The target was a bacterial DUF2493 domain-containing protein, possibly one domain of a longer chain: MPARVIVAGSRSFNDGAHLAWSLDRLLARLDQETIILSGGARGADTLGERYAVDRGLSLMREPADWDRYGRAAGMIRNQHMSFLASHLVAFWDGTSPGTRAMIEIARNDRLQVRVVPT

The starting binder was a 123-residue nanobody: QVQLVETGGGLVQAGGSLRLSCAASGSISSFLGMGWFRQAPGKEREFVATIFTLVGATYYADSVKGRFTISRDNGKNMVYLQMHSLKPEDTAIYYCAASRSPDLDTPEKYLYWGQGTQVTVSS

Residues are numbered sequentially along each chain, without an antibody numbering scheme. The site was a helical surface of the target, with Arg68 and Tyr69 at one end, Ala72, Met75 and Ile76 in the middle, and Gln79, His80, Phe83 and Ile105 beyond them.

All three of the nanobody's binding loops reached it. In CDR1, Leu32 rested against the target's Ile76, His80 and Phe83. In CDR2, Phe52 met the target's Tyr69 and Ile76, Leu54 met its Gln79 and Ile105, and Val55 its Met75. The binder's Tyr59 lay against Tyr69 and hydrogen-bonded to that residue's backbone. In CDR3, Arg100 leaned on the target's Phe83 and Leu104 on its Tyr69, while Pro102 touched His80 and made a backbone hydrogen bond to Tyr69. The binder's Asp103 and Asp105 formed salt bridges with the target's Arg68.

Every structure here, and every gain or loss in binding, was computed and has not been checked by experiment. Each design was made by mutating the best binder so far, called the parent, and its mutations were kept only if it beat that parent.

## Design 1: Gly33 to Ser

Changing Gly33 to Ser in CDR1 improved predicted binding. Neither residue made a lasting contact with the target. Elsewhere, the binder's Val55 gained contact with the target's Ala72, while Asp103 lost its salt bridge to Arg68. Serine allows the backbone less freedom than glycine and may have steadied the loop beside Leu32, though the contacts offered no clear explanation. This design became the parent.

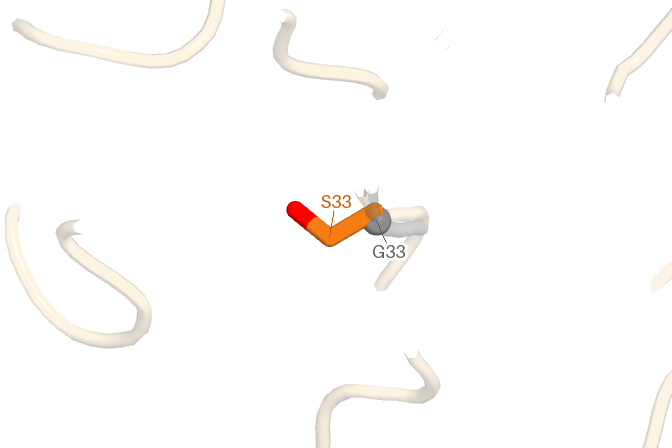
Gly33 to Ser, with the old residue in gray and the new in orange; target residues, blue in these close-ups, are too distant to appear here. Each close-up shows one of several predicted models, with close polar atoms joined by dashes; the discussion ignores those that don't recur across predictions.

## Design 2: Leu104 to Trp and Asp105 to Gln

Leu104 to Trp and Asp105 to Gln, both in CDR3, were strongly disfavored by the calculation. The tryptophan kept leucine's contact with the target's Tyr69 and also reached Arg68. The glutamine made a neutral hydrogen bond to Arg68 where aspartate had made a salt bridge, and the binder's Asp103 regained its own bridge. The lost charge, the bulky ring or both could have been responsible.

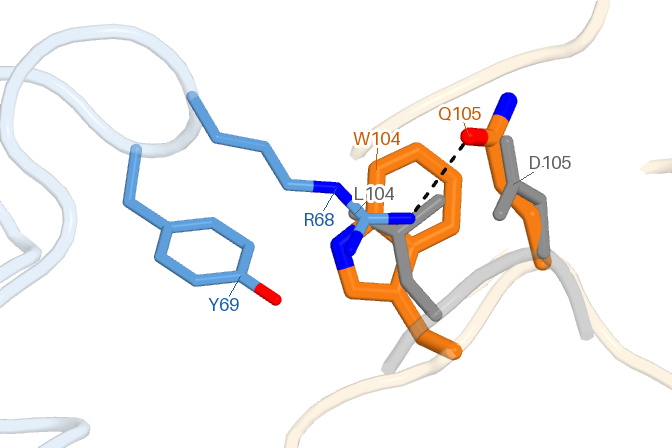
Leu104 to Trp and Asp105 to Gln, with the target's Arg68 and Tyr69.

## Design 3: Asp105 to Ser

With Asp105 changed to Ser alone, predicted binding was reduced. The short, uncharged serine only grazed the target's Arg68. The binder's Asp103 again formed a salt bridge with that arginine, but apparently could not make up for the loss. This suggested that it mattered where the negative charge sat on the loop.

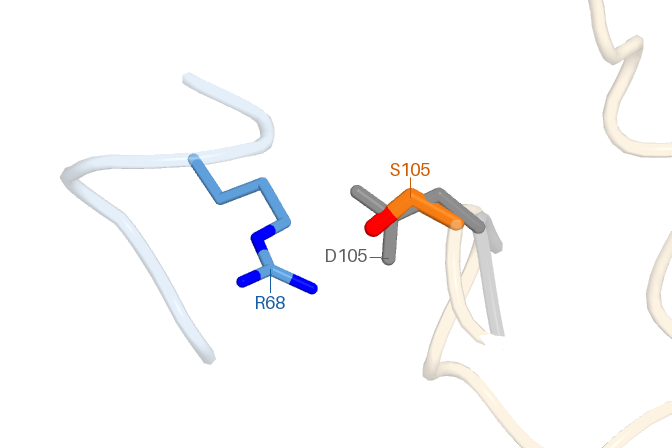
Asp105 to Ser, with the target's Arg68.

## Design 4: Ser30 to Ile and Arg100 to Ile

Combining Ser30 to Ile in CDR1 with Arg100 to Ile in CDR3 made the nanobody far less likely to bind, by the model. Position 30 hardly touched the target's Phe83 before or after, and Ile100 lay against that ring as the arginine had. The contacts therefore did not explain the drop. Arginine offers an aromatic ring a long flexible chain and a positive charge, both of which isoleucine lacks, but this pair alone could not show which mutation was costly.

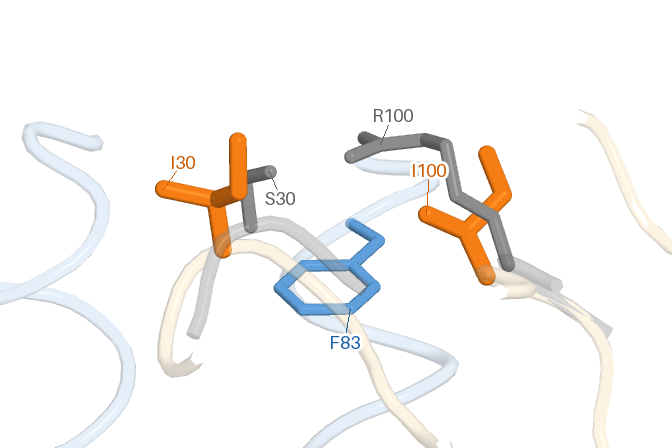
Ser30 to Ile and Arg100 to Ile, with the target's Phe83.

## Design 5: Phe52 to Leu and Tyr59 to Val

The CDR2 mutations Phe52 to Leu and Tyr59 to Val gave a design inferior to the parent by the score. Leu52 kept the target's Ile76 but traded Tyr69 for Met75. Val59 still touched Tyr69, without the hydrogen bond to its backbone.

Neighboring binder residues rearranged too. Leu32 left Ile76 and gained a backbone hydrogen bond to Gln79, Leu54 lost the target's Ile105, Val55 moved from Ala72 to Ile105, and Asp103 settled against Arg68. Removing both aromatic rings probably loosened the fit around Tyr69, although their separate effects were unknown.

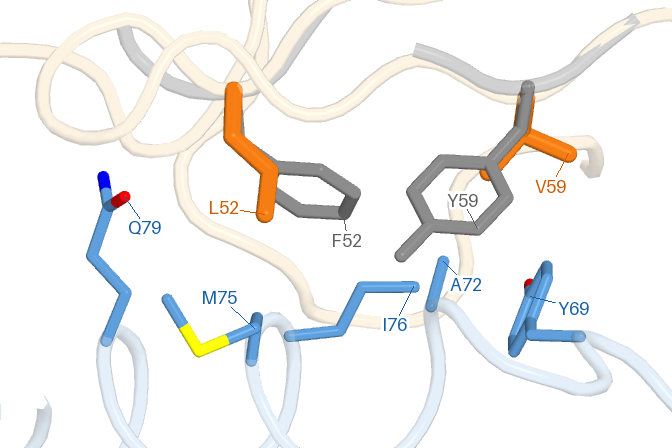
Phe52 to Leu and Tyr59 to Val, with the old binder laid onto the new pose beside the target's Tyr69, Ala72, Met75, Ile76 and Gln79.

## Design 6: Tyr59 to Phe

Tyr59 to Phe left predicted binding essentially unchanged. Without the hydroxyl, the hydrogen bond to the backbone of the target's Tyr69 disappeared, but the ring stayed against that residue. The hydrogen bond thus seemed dispensable as long as the aromatic packing remained. The parent kept its tyrosine.

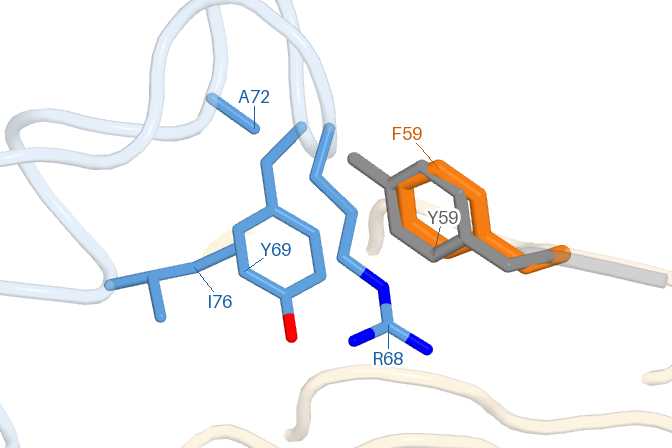
Tyr59 to Phe, with the target's Arg68, Tyr69, Ala72 and Ile76.

## Design 7: Asp103 to Asn and Asp105 to Trp

Predicted binding fell sharply when Asp103 became Asn and Asp105 became Trp. Asp103 had only brushed the target's Arg68 and Tyr69 in this parent, and asparagine made no stable contact. Trp105 lay against Arg68 in place of the salt bridge. The whole pose shifted, and the binder's Leu32 lost the target's His80. With both acids gone, the loop probably lacked an anchor on Arg68, though the added bulk may also have contributed.

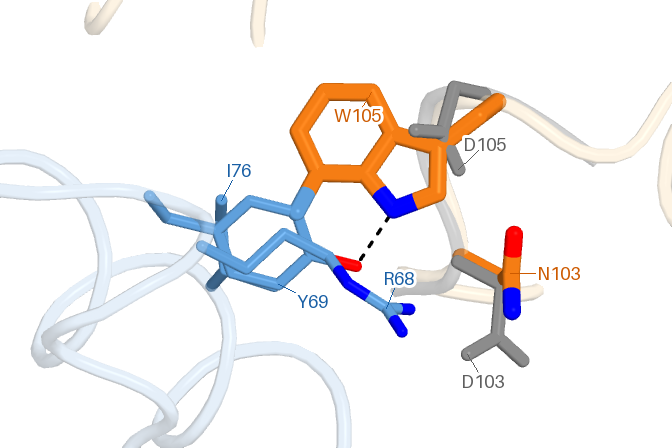
Asp103 to Asn and Asp105 to Trp, with the old binder laid onto the new pose beside the target's Arg68, Tyr69 and Ile76.

## Design 8: Ser30 to Ile

On its own, Ser30 to Ile was neither favored nor disfavored by the calculation. Like serine, isoleucine only skimmed the target's Phe83. This helped interpret design 4: since Ile30 was tolerated, Arg100 to Ile was the likely source of that large loss.

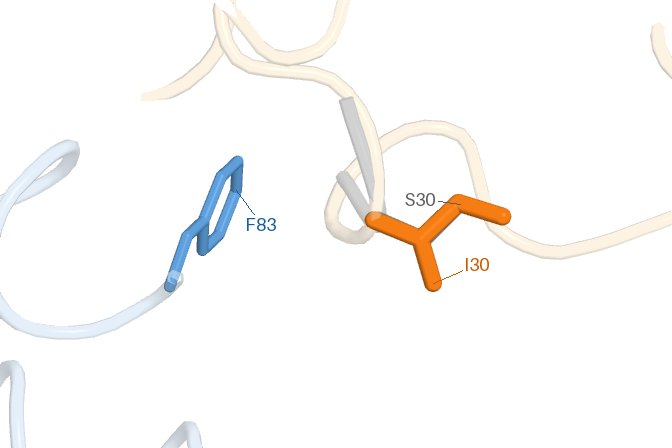
Ser30 to Ile, with the target's Phe83.

## Design 9: Asp105 to Tyr

Replacing Asp105 with Tyr reduced predicted binding. The salt bridge to the target's Arg68 gave way to a glancing contact. Aromatic rings can stack well on arginine, but this one made little use of the opportunity. Both a small and a large neutral side chain had now fallen short here, pointing to the negative charge as the useful feature.

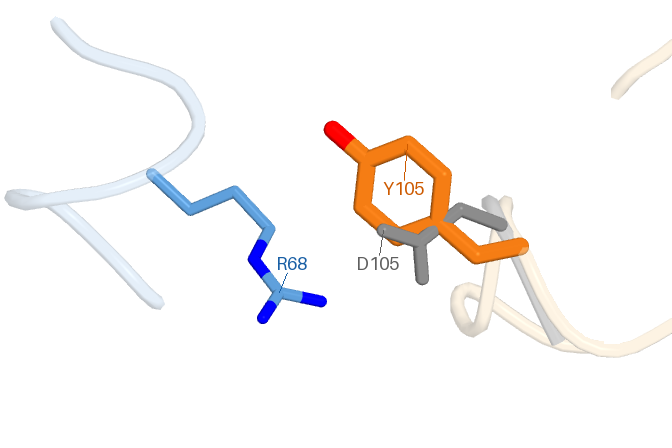
Asp105 to Tyr, with the target's Arg68.

## Design 10: Met34 to Ile and Leu104 to Tyr

Met34 to Ile in CDR1, together with Leu104 to Tyr in CDR3, was favored by the calculation. Position 34 had no lasting contact with the target in either form. Tyr104 lay against both Arg68 and Tyr69 of the target, whereas leucine had reached only Tyr69. The binder's Pro102 also gained packing against Tyr69, and Asp103 recovered its salt bridge to Arg68.

A flat tyrosine ring suits both an arginine and another aromatic ring, making it a plausible source of the gain, but an indirect effect of Ile34 could not be excluded. Both mutations were carried into the new parent.

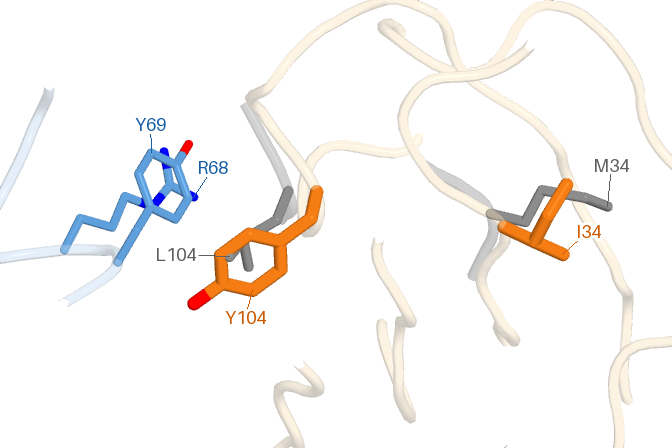
Met34 to Ile and Leu104 to Tyr, with the target's Arg68 and Tyr69.

## Design 11: Ser30 to Asn

After Ser30 was changed to Asn, the nanobody was about as likely to bind as the parent, by the model. Both side chains sat at the fringe of the target's Phe83. A polar replacement mattered as little as the hydrophobic one had, as expected at the rim of an interface.

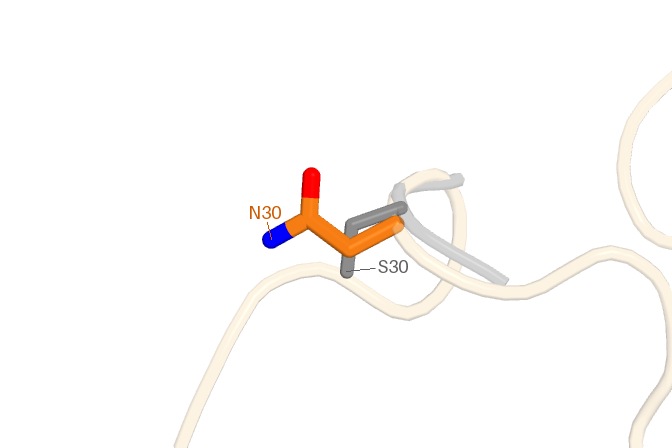
Ser30 to Asn, with no target residue near enough to be drawn.

## Design 12: Ser30 to Asn and Thr106 to Arg

Pairing Ser30 to Asn with Thr106 to Arg in CDR3 produced a design level with the parent by the score. Asn30 again made only marginal contact with the target's Phe83, and position 106 engaged the target as neither threonine nor arginine. The binder's Val55 picked up contact with the target's Ile76, to no evident benefit.

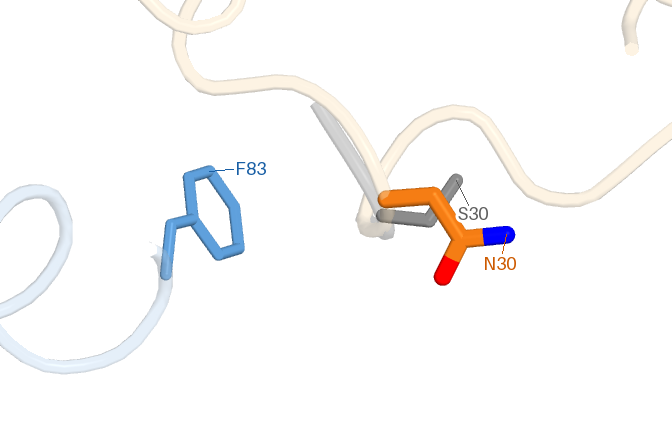
The Ser30 to Asn mutation of this pair, with the target's Phe83.

## Design 13: Tyr104 to Trp

Enlarging Tyr104 to Trp made binding less likely, by the model. Tryptophan touched the same target residues, Arg68 and Tyr69, and the binder's Val55 gained Ile76, so lost contacts were not the explanation. The larger ring may have fitted less comfortably, or tyrosine's hydroxyl may have been useful. Merely reaching both residues was evidently not enough.

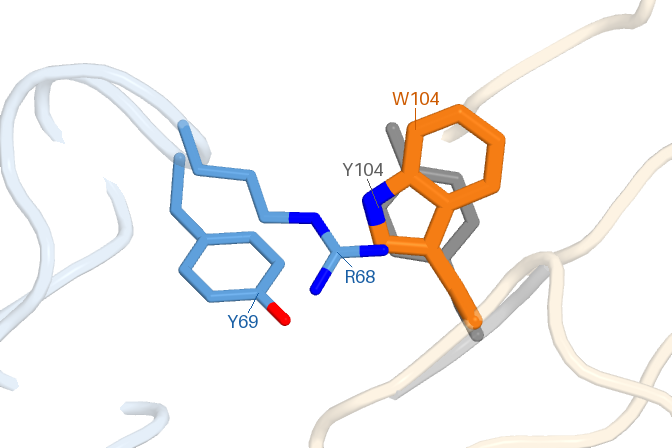
Tyr104 to Trp, with the target's Arg68 and Tyr69.

## Design 14: Arg100 to Lys

Arg100 to Lys made no real difference to predicted binding. Lysine rested on the target's Phe83 just as arginine had. Set beside the isoleucine of design 4, this suggested that the position suited a long, positively charged side chain, though length and charge were not tested separately.

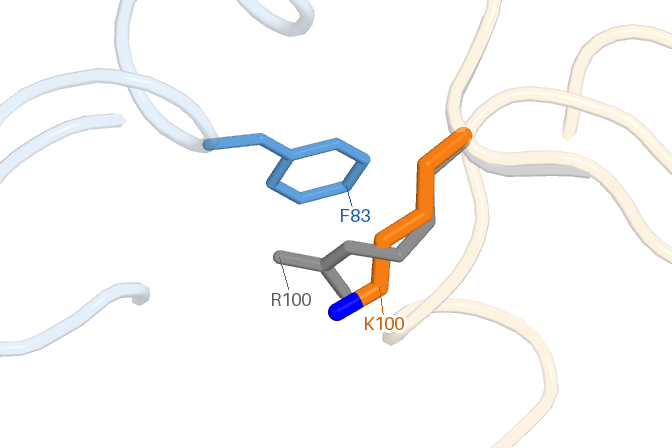
Arg100 to Lys, with the target's Phe83.

## Design 15: Val55 to Ile and Tyr59 to Gln

The calculation disfavored Val55 to Ile combined with Tyr59 to Gln in CDR2. Ile55 kept valine's contacts with the target's Ala72 and Met75. Gln59 gave up both the packing and the hydrogen bond with Tyr69, bonding to the backbone of Arg68 instead, and the binder's Leu32 lost His80. Since phenylalanine had been tolerated at 59, losing the ring was a reasonable explanation, but Ile55 may have shared the cost.

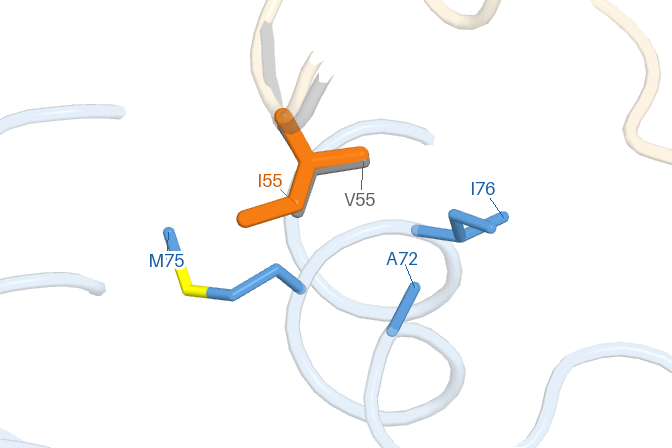
The Val55 to Ile mutation of this pair, with the target's Ala72, Met75 and Ile76.

## Design 16: Thr106 to Arg

Predicted binding held steady with Thr106 to Arg alone. Neither side chain made a persistent contact with the target, consistent with design 12. Even next to Asp105, an added positive charge was tolerated here.

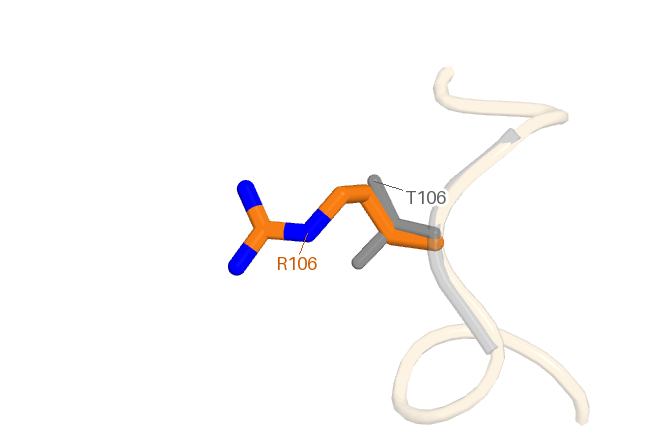
Thr106 to Arg, with no target residue near enough to be drawn.

## What the predictions favored

The best binder overall was design 10, which carried Gly33 to Ser, Met34 to Ile and Leu104 to Tyr. Its predicted binding was greatly improved over the start, and its interface was modelled with confidence.

Its sequence was: QVQLVETGGGLVQAGGSLRLSCAASGSISSFLSIGWFRQAPGKEREFVATIFTLVGATYYADSVKGRFTISRDNGKNMVYLQMHSLKPEDTAIYYCAASRSPDYDTPEKYLYWGQGTQVTVSS

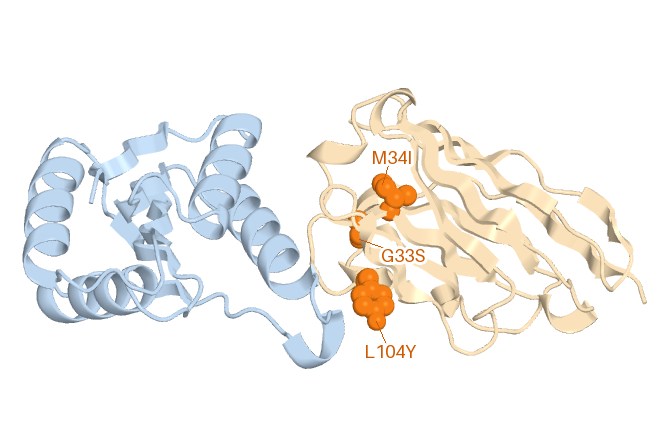
The final complex, with the target in pale blue, the binder in pale orange and the side chains that differ from the start as orange spheres.

The predictions favored a binder that surrounded the target's Arg68 and Tyr69 with acidic and aromatic side chains. The clearest preference was for Asp at binder position 105, bridging to Arg68 with support from Asp103. Tyr at 104 covered both target residues, and either Tyr or Phe at 59 served against Tyr69. Toward the other end, the target's Phe83 was well matched by Arg or Lys at 100.

The binder's Leu32, Phe52, Leu54, Val55 and Pro102 supplied the remaining, largely hydrophobic packing along the helical surface, although none was mutated alone. Behind the interface, Ser was favored over Gly at 33, while Ile34 was only ever tested with Tyr104. Positions 30 and 106 accepted every replacement tried.

The changes to avoid, by the calculation, were a neutral residue at 105, Trp at 104 and probably Ile at 100. Paired mutations that removed the ring at 59 were also disfavored, so the predictions supported keeping the aromatic residues of CDR2 against the target's Tyr69.